User: The target is the lipoprotein LpqH from Mycobacteriaceae: MITTTPASAAPAPPGQSSGTPTETQAVAGGARLTIDGKSEDFKGQLSCTTSAETTNIVISQPTATIAIAMSQDASNVQSVGIGRVDGVSLSFQEHAAGVEAKATKDGNNYEIKGTAIGYDKDNPDKQITESFEIQVTCP

The starting binder is a nanobody, numbered sequentially like the target: EVQLVESGGGQVETGGSLRLSCQASGSTDSIFLMAWFRQRPGKEREFVATIFVKTGVTTYGSSVKGRFTISRDNAKSTVYLQMNSLKPEDTAVYYCYAVLPGGDSWGQGTQVTVSS

Predicted starting complex, target first:
Amino acid sequence: MITTTPASAAPAPPGQSSGTPTETQAVAGGARLTIDGKSEDFKGQLSCTTSAETTNIVISQPTATIAIAMSQDASNVQSVGIGRVDGVSLSFQEHAAGVEAKATKDGNNYEIKGTAIGYDKDNPDKQITESFEIQVTCP
Amino acid sequence: EVQLVESGGGQVETGGSLRLSCQASGSTDSIFLMAWFRQRPGKEREFVATIFVKTGVTTYGSSVKGRFTISRDNAKSTVYLQMNSLKPEDTAVYYCYAVLPGGDSWGQGTQVTVSS
């Protein structure tokens, strides 16, 4: 019997193109989410994808999602969304008035921090601005 | 504000295919992520698929990867879920979901029933 070496790394075939968007299967993972200084572990399915122009990070739970779009090198944050079924949802968009966001990248470690806009479900006429920090390590 | 309306649900046999649509209306230019979730009988709502509007990047739940495809028609502000190789466990109410400045929006859901 001939024993083949198991593929020990997520083996993309050699010579596969990089720099174009590819479909990425989500894996178990998470982020540390801080909103107005209160931190929590946001565990779920994690997807990190880098294309020629952008890096995109999604962490999904059954009823909540963190989604981040930034430039490939993380020098410019384009969008951040923190969506929750039963809570205040927060979003940041590049160039939106009154909010800012910055990212730092250290190897596979990302930190995204800034301010985002939300609305209280009980008082939908009132805009809320909250600080946020997301720390996530991509595989 | 954005309103989301799902369509395309119905009954289909095991192994069949179905295509769901979600039409967004209102201030749709601000949507930056769209997604599908589902709620199976007796279960919590669960993630199915996402698409980033700007980049087209997609991600899928493990139970549907390789069988379902999310896509978007930017000209119509419509997101689709192509569901192939359907199984009875795919029976659920499917919800469209969007994230935009100021929060998220949910559709009212469309029923998908997969019969043996």

Reply: All structures and binding outcomes here are computed predictions, not measurements.

User: The first trial gives the binder tyrosine in place of Phe32, histidine in place of Thr55 and aspartate in place of Gly102. What happens?

Reply: These sit in the binding loops CDR1, CDR2 and CDR3, respectively, with unknown contacts because the starting nanobody has no reliable placement on the target. Predicted affinity is lower. The variant cannot be placed either, so no contacts explain why, and the start remains the working design.

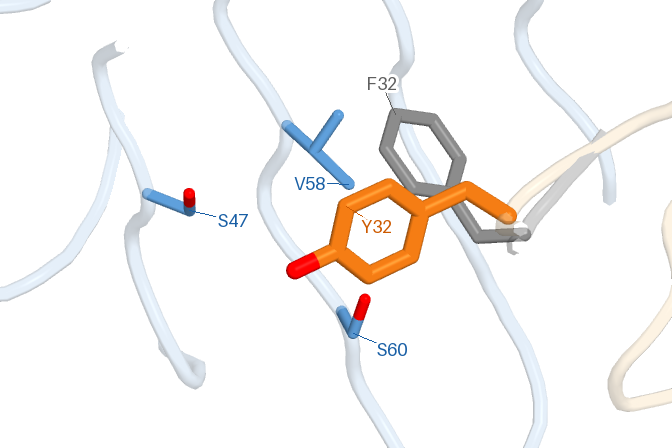
Tyrosine (orange) in place of binder Phe32 (gray) near target Ser47, Val58 and Ser60 (blue), with the old binder overlaid on the new pose. In every panel, a dashed line is a polar contact in that particular model; the text counts only contacts that most of the models share.

User: What about alanine in place of Phe52?

Reply: This CDR2 phenylalanine has no established partners. The replacement underperforms in silico. Removing the ring may cost useful nonpolar surface, but the pose remains too uncertain to tell.

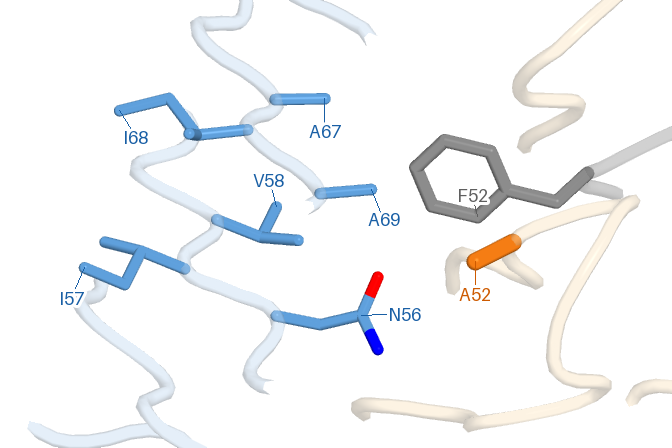
Alanine in place of binder Phe52, near target Asn56, Val58 and Ala67.

User: And tyrosine in place of Phe52?

Reply: Against the same unplaced phenylalanine, tyrosine is predicted to weaken binding. It keeps the ring and adds a hydroxyl, but yields no dependable contacts to interpret.

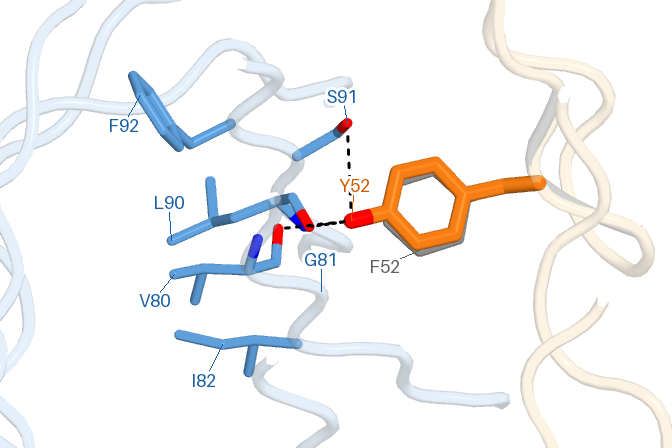
Tyrosine in place of binder Phe52 near target Val80, Ile82 and Phe92, with the old binder overlaid on the new pose.

User: How about tryptophan in place of Phe52, with alanine in place of Thr58?

Reply: Neither original CDR2 residue has known contacts. Predicted affinity is much higher, and this becomes the working design. Trp52 now lies against target Asn56, Val58, Ala67, Ile68 and Ala69, while Ala58 grazes target Thr22, Glu23 and Thr24. The broad indole plausibly suits that largely nonpolar strand surface, though the trial does not separate the two replacements.

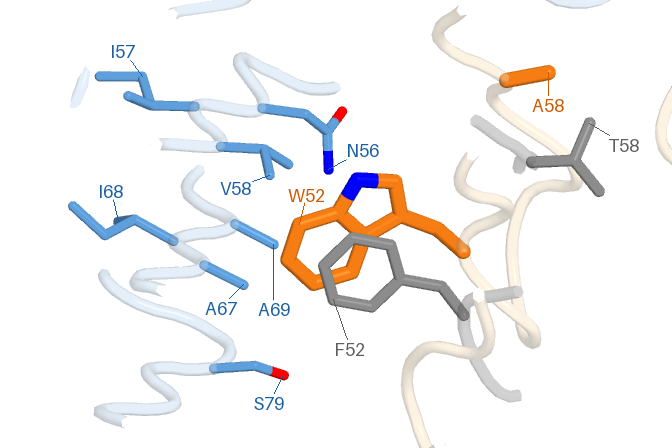
Tryptophan and alanine in place of binder Phe52 and Thr58, with target Asn56, Val58, Ala67 and Ala69.

User: What does phenylalanine in place of Gly102 do?

Reply: The glycine's backbone hydrogen-bonds to target Ser91. This variant underperforms badly in silico and loses its defined pose. CDR3 may need glycine's small size or unusual backbone angles here.

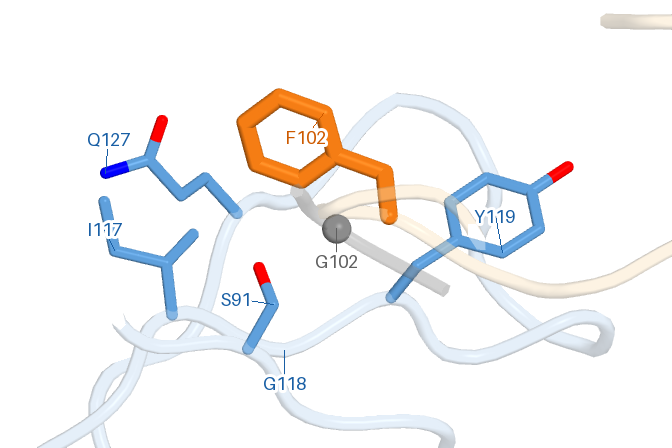
Phenylalanine in place of binder Gly102, near target Ser91, Ile117 and Tyr119.

User: And leucine in place of Thr59?

Reply: This CDR2 threonine hydrogen-bonds to target Thr24 and Ser47. Predicted affinity is far lower, with no trustworthy placement. Leucine is larger and lacks a hydroxyl, probably a poor match for these polar partners.

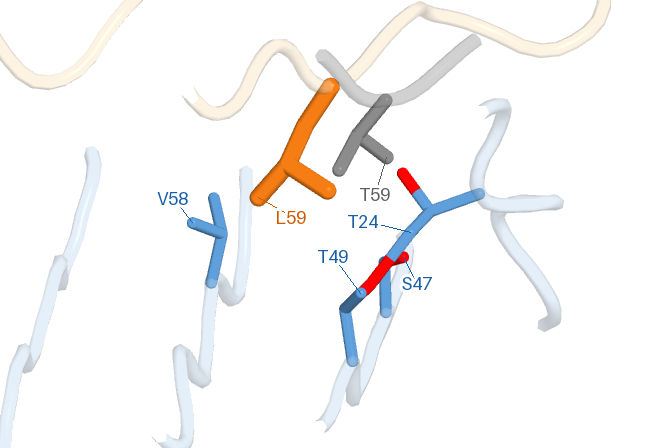
Leucine in place of binder Thr59, near target Thr24 and Ser47.

User: What about arginine in place of both Pro101 and Gly102, plus glutamate in place of Gly103?

Reply: Pro101 rests against target Gln93, Gly102 bonds to target Ser91, and Gly103 brushes target Ser89 and Ser91. The combination is predicted to weaken binding greatly, leaving the new contacts unclear. Three long, charged side chains may distort CDR3, but none can be singled out.

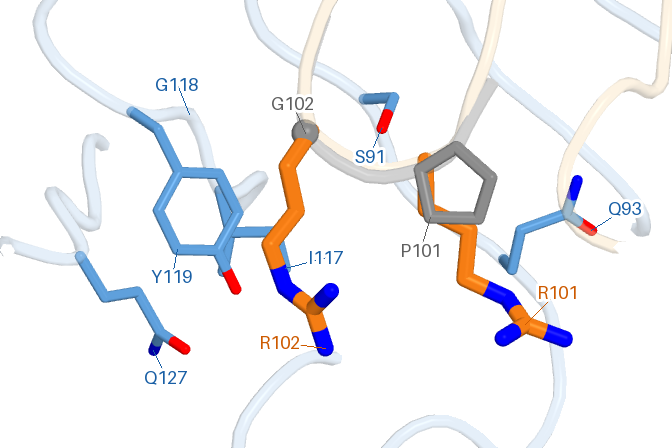
Arginines in place of binder Pro101 and Gly102, overlaid on the earlier pose near target Ser91, Gln93 and Tyr119.

User: Next come tyrosine in place of Trp52, serine in place of Gly102 and lysine in place of Gly103. How do they fare?

Reply: Trp52 covers the patch around target Val58 and Ala67, and both glycines lie by target Ser91. The variant heavily underperforms in silico and has no settled pose. A smaller ring, a less flexible CDR3 or both could be responsible.

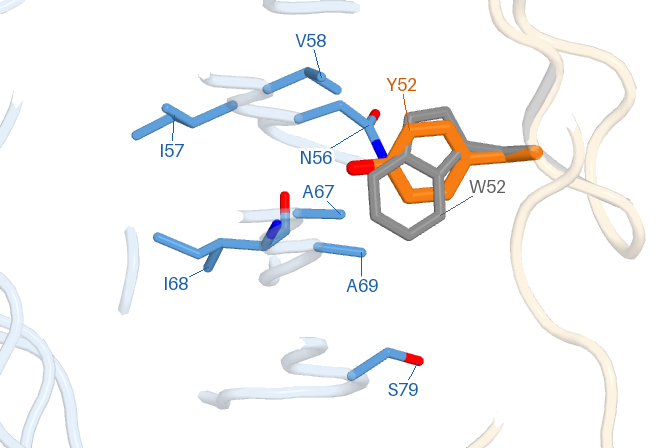
Tyrosine in place of binder Trp52, overlaid on the earlier pose near target Val58, Ala67 and Ala69.

User: What follows from leucine in place of Val99?

Reply: This CDR3 valine only just reaches target Gly81. Predicted affinity is higher, so leucine joins the working design. It packs against target Thr65 and Gly81, suggesting that its extra length fills a gap. Elsewhere, binder Leu33 meets target Val58, binder Phe47 meets target Gln45, and binder Tyr97 hydrogen-bonds to the backbone of target Thr65. Binder Phe32 leaves target Val80, and binder Gly102 loses its bond to target Ser91.

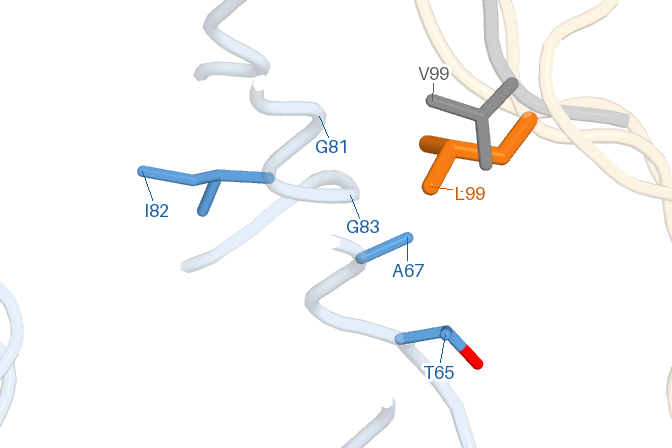
Leucine in place of binder Val99, near target Thr65, Ala67 and Gly81.

User: And asparagine in place of Thr55?

Reply: The threonine makes no consistent contact with the target. The replacement is predicted to strengthen binding and is kept. Asn55 hydrogen-bonds to target Thr54 and Asn56, probably because its amide reaches farther than threonine's hydroxyl.

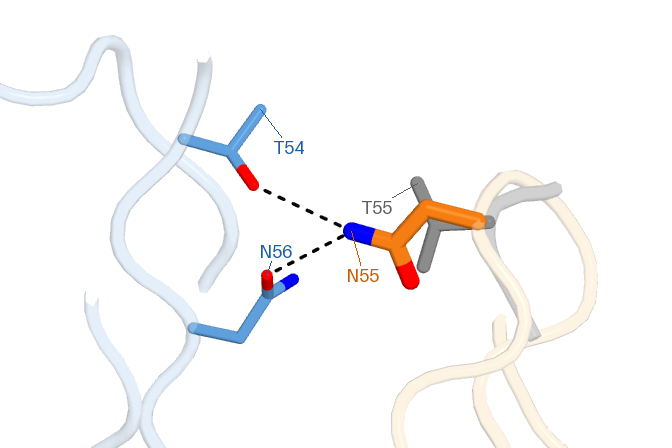
Asparagine in place of binder Thr55, near target Thr54 and Asn56.

User: How about methionine in place of Thr50, lysine in place of Ala58 and histidine in place of Thr59?

Reply: In CDR2, Thr50 skims target Val58 and Ser60, and Ala58 pairs backbone to backbone with target Thr22 and Thr24. Thr59 bonds to target Thr24 and Ser47 and touches target Ala26. Together the replacements underperform in silico.

Met50 packs against target Val58, and Lys58 keeps the backbone pairing while touching target Glu23. His59 keeps the bond to target Ser47 and reaches target Asn56 and Val58, but gives up target Thr24 and Ala26. Binder Leu33, Phe37 and Asn55 also lose contacts with target Ala67, Pro62 and Asn56, respectively. The added bulk may shift the fit, costing more than it gains.

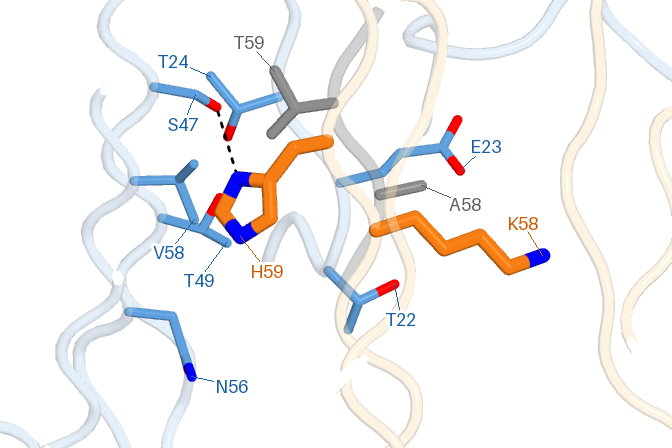
Lysine and histidine in place of binder Ala58 and Thr59, near target Glu23, Thr24 and Ser47.

User: What does asparagine in place of Asp104 do?

Reply: This CDR3 aspartate sits against target Gly83 and hydrogen-bonds to the backbone of target Arg84. Predicted affinity is much lower, and the pose becomes uncertain. Since asparagine is nearly the same size, the carboxylate's charge or its ability to accept hydrogen bonds probably matters.

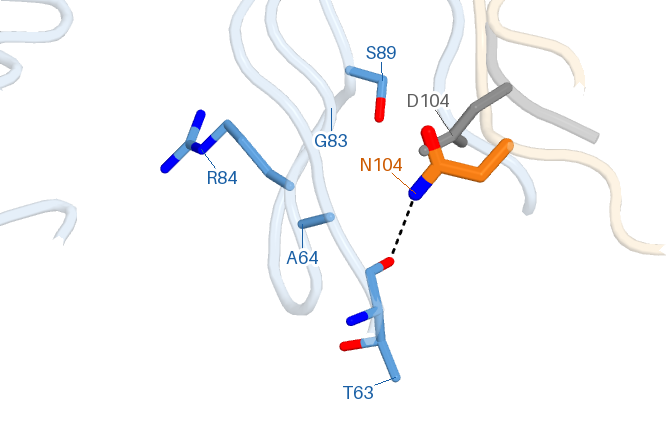
Asparagine in place of binder Asp104, near target Gly83 and Arg84.

User: And serine in place of Leu99, tyrosine in place of Gly102 and glutamate in place of Asp104?

Reply: Leu99 contacts target Thr65 and Gly81, Gly102 now lightly touches target Ser89 and Tyr119, and Asp104 holds the target's Gly83–Arg84 loop. This set is predicted to weaken binding sharply, with no reliable pose. Glutamate keeps the charge, but its length, lost leucine packing or crowding by tyrosine could each contribute.

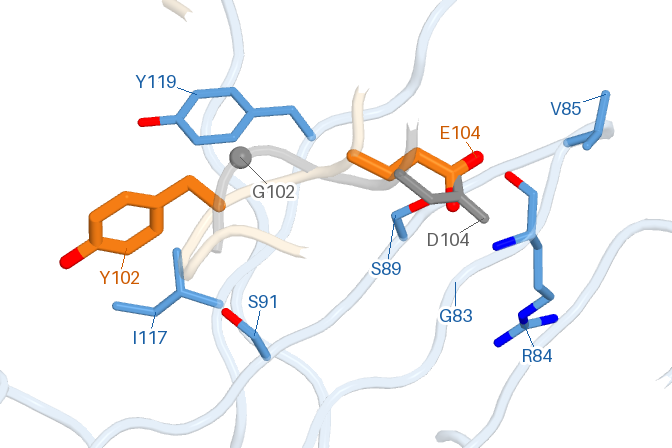
Tyrosine and glutamate in place of binder Gly102 and Asp104, near target Arg84, Ser89 and Tyr119.

User: What about valine in place of Leu33, proline in place of Val57 and phenylalanine in place of Pro101?

Reply: Leu33 in CDR1 touches target Val58 and Ala67, and Val57 in CDR2 touches target Thr49. Pro101 meets target Gln93 and bonds through its backbone to target Ser91. The variant outperforms the working design in silico and takes its place.

Val33 retains only target Ala67, while Pro57 contacts target Thr22, Thr49 and Asn56. Phe101 spreads across target Ser91, Phe92, Gln93, Ala96 and Ile117. Binder Phe32 trades target Ser91 and Gln93 for Val80, and binder Asn55 loses its bond to target Thr54 but gains a backbone bond to target Asn56. Broader packing by proline and phenylalanine may explain the gain, though no replacement is tested alone.

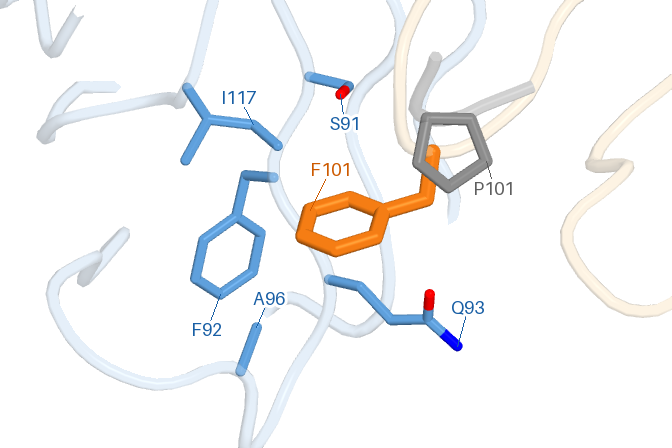
Phenylalanine in place of binder Pro101, near target Phe92, Gln93, Ala96 and Ile117.

User: How do glutamine in place of Trp52 and arginine in place of Thr59 fare?

Reply: Trp52 still covers the target's Val58 patch, and Thr59 still bonds to target Thr24 and Ser47. Predicted affinity is far lower, and the binder cannot be placed with confidence. Glutamine removes the aromatic surface and arginine may be too long for threonine's site, but their effects are not separated.

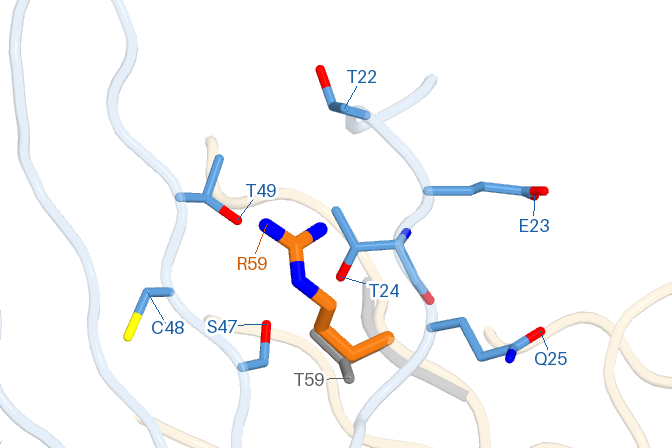
Arginine in place of binder Thr59, overlaid on the earlier pose near target Thr24, Ser47 and Thr49.

User: Which design is best overall?

Reply: The working design, which far outperforms the start in silico, carries Val33, Trp52, Asn55, Pro57, Ala58, Leu99 and Phe101: EVQLVESGGGQVETGGSLRLSCQASGSTDSIFVMAWFRQRPGKEREFVATIWVKNGPATYGSSVKGRFTISRDNAKSTVYLQMNSLKPEDTAVYYCYALLFGGDSWGQGTQVTVSS

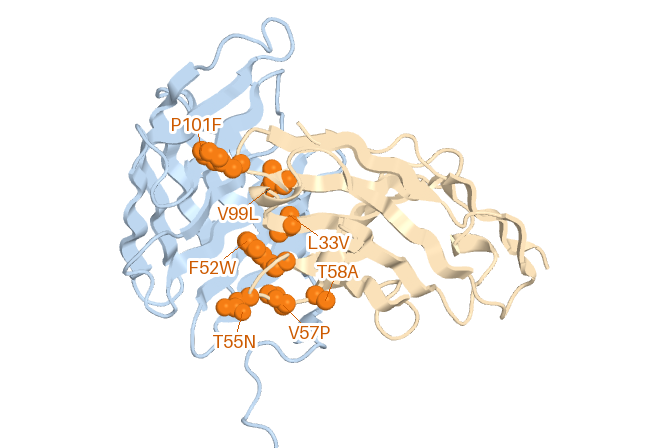
The final complex, with the target pale blue, the binder pale orange and side chains that differ from the start as orange spheres.

User: What does this target want from a binder?

Reply: The predictions favor nonpolar side chains across the target's strands: tryptophan at binder position 52 over target Val58 and Ala67, leucine at 99 against target Thr65 and Gly81, and phenylalanine at 101 by target Phe92 and Ile117. Of these, only leucine's benefit is isolated.

They also favor compact polar groups on the binder: asparagine at 55 near target Asn56, threonine at 59 for target Thr24 and Ser47, and aspartate at 104 for the backbone of target Arg84. Around these, binder Ala58 and Tyr60 pair with the target's backbone between Thr22 and Ala26, while framework Phe37, Glu44 and Arg45 surround target Pro62.

The predictions argue against neutralizing binder Asp104 or enlarging binder Thr59 or Gly102 and, from combined replacements only, against giving up Trp52.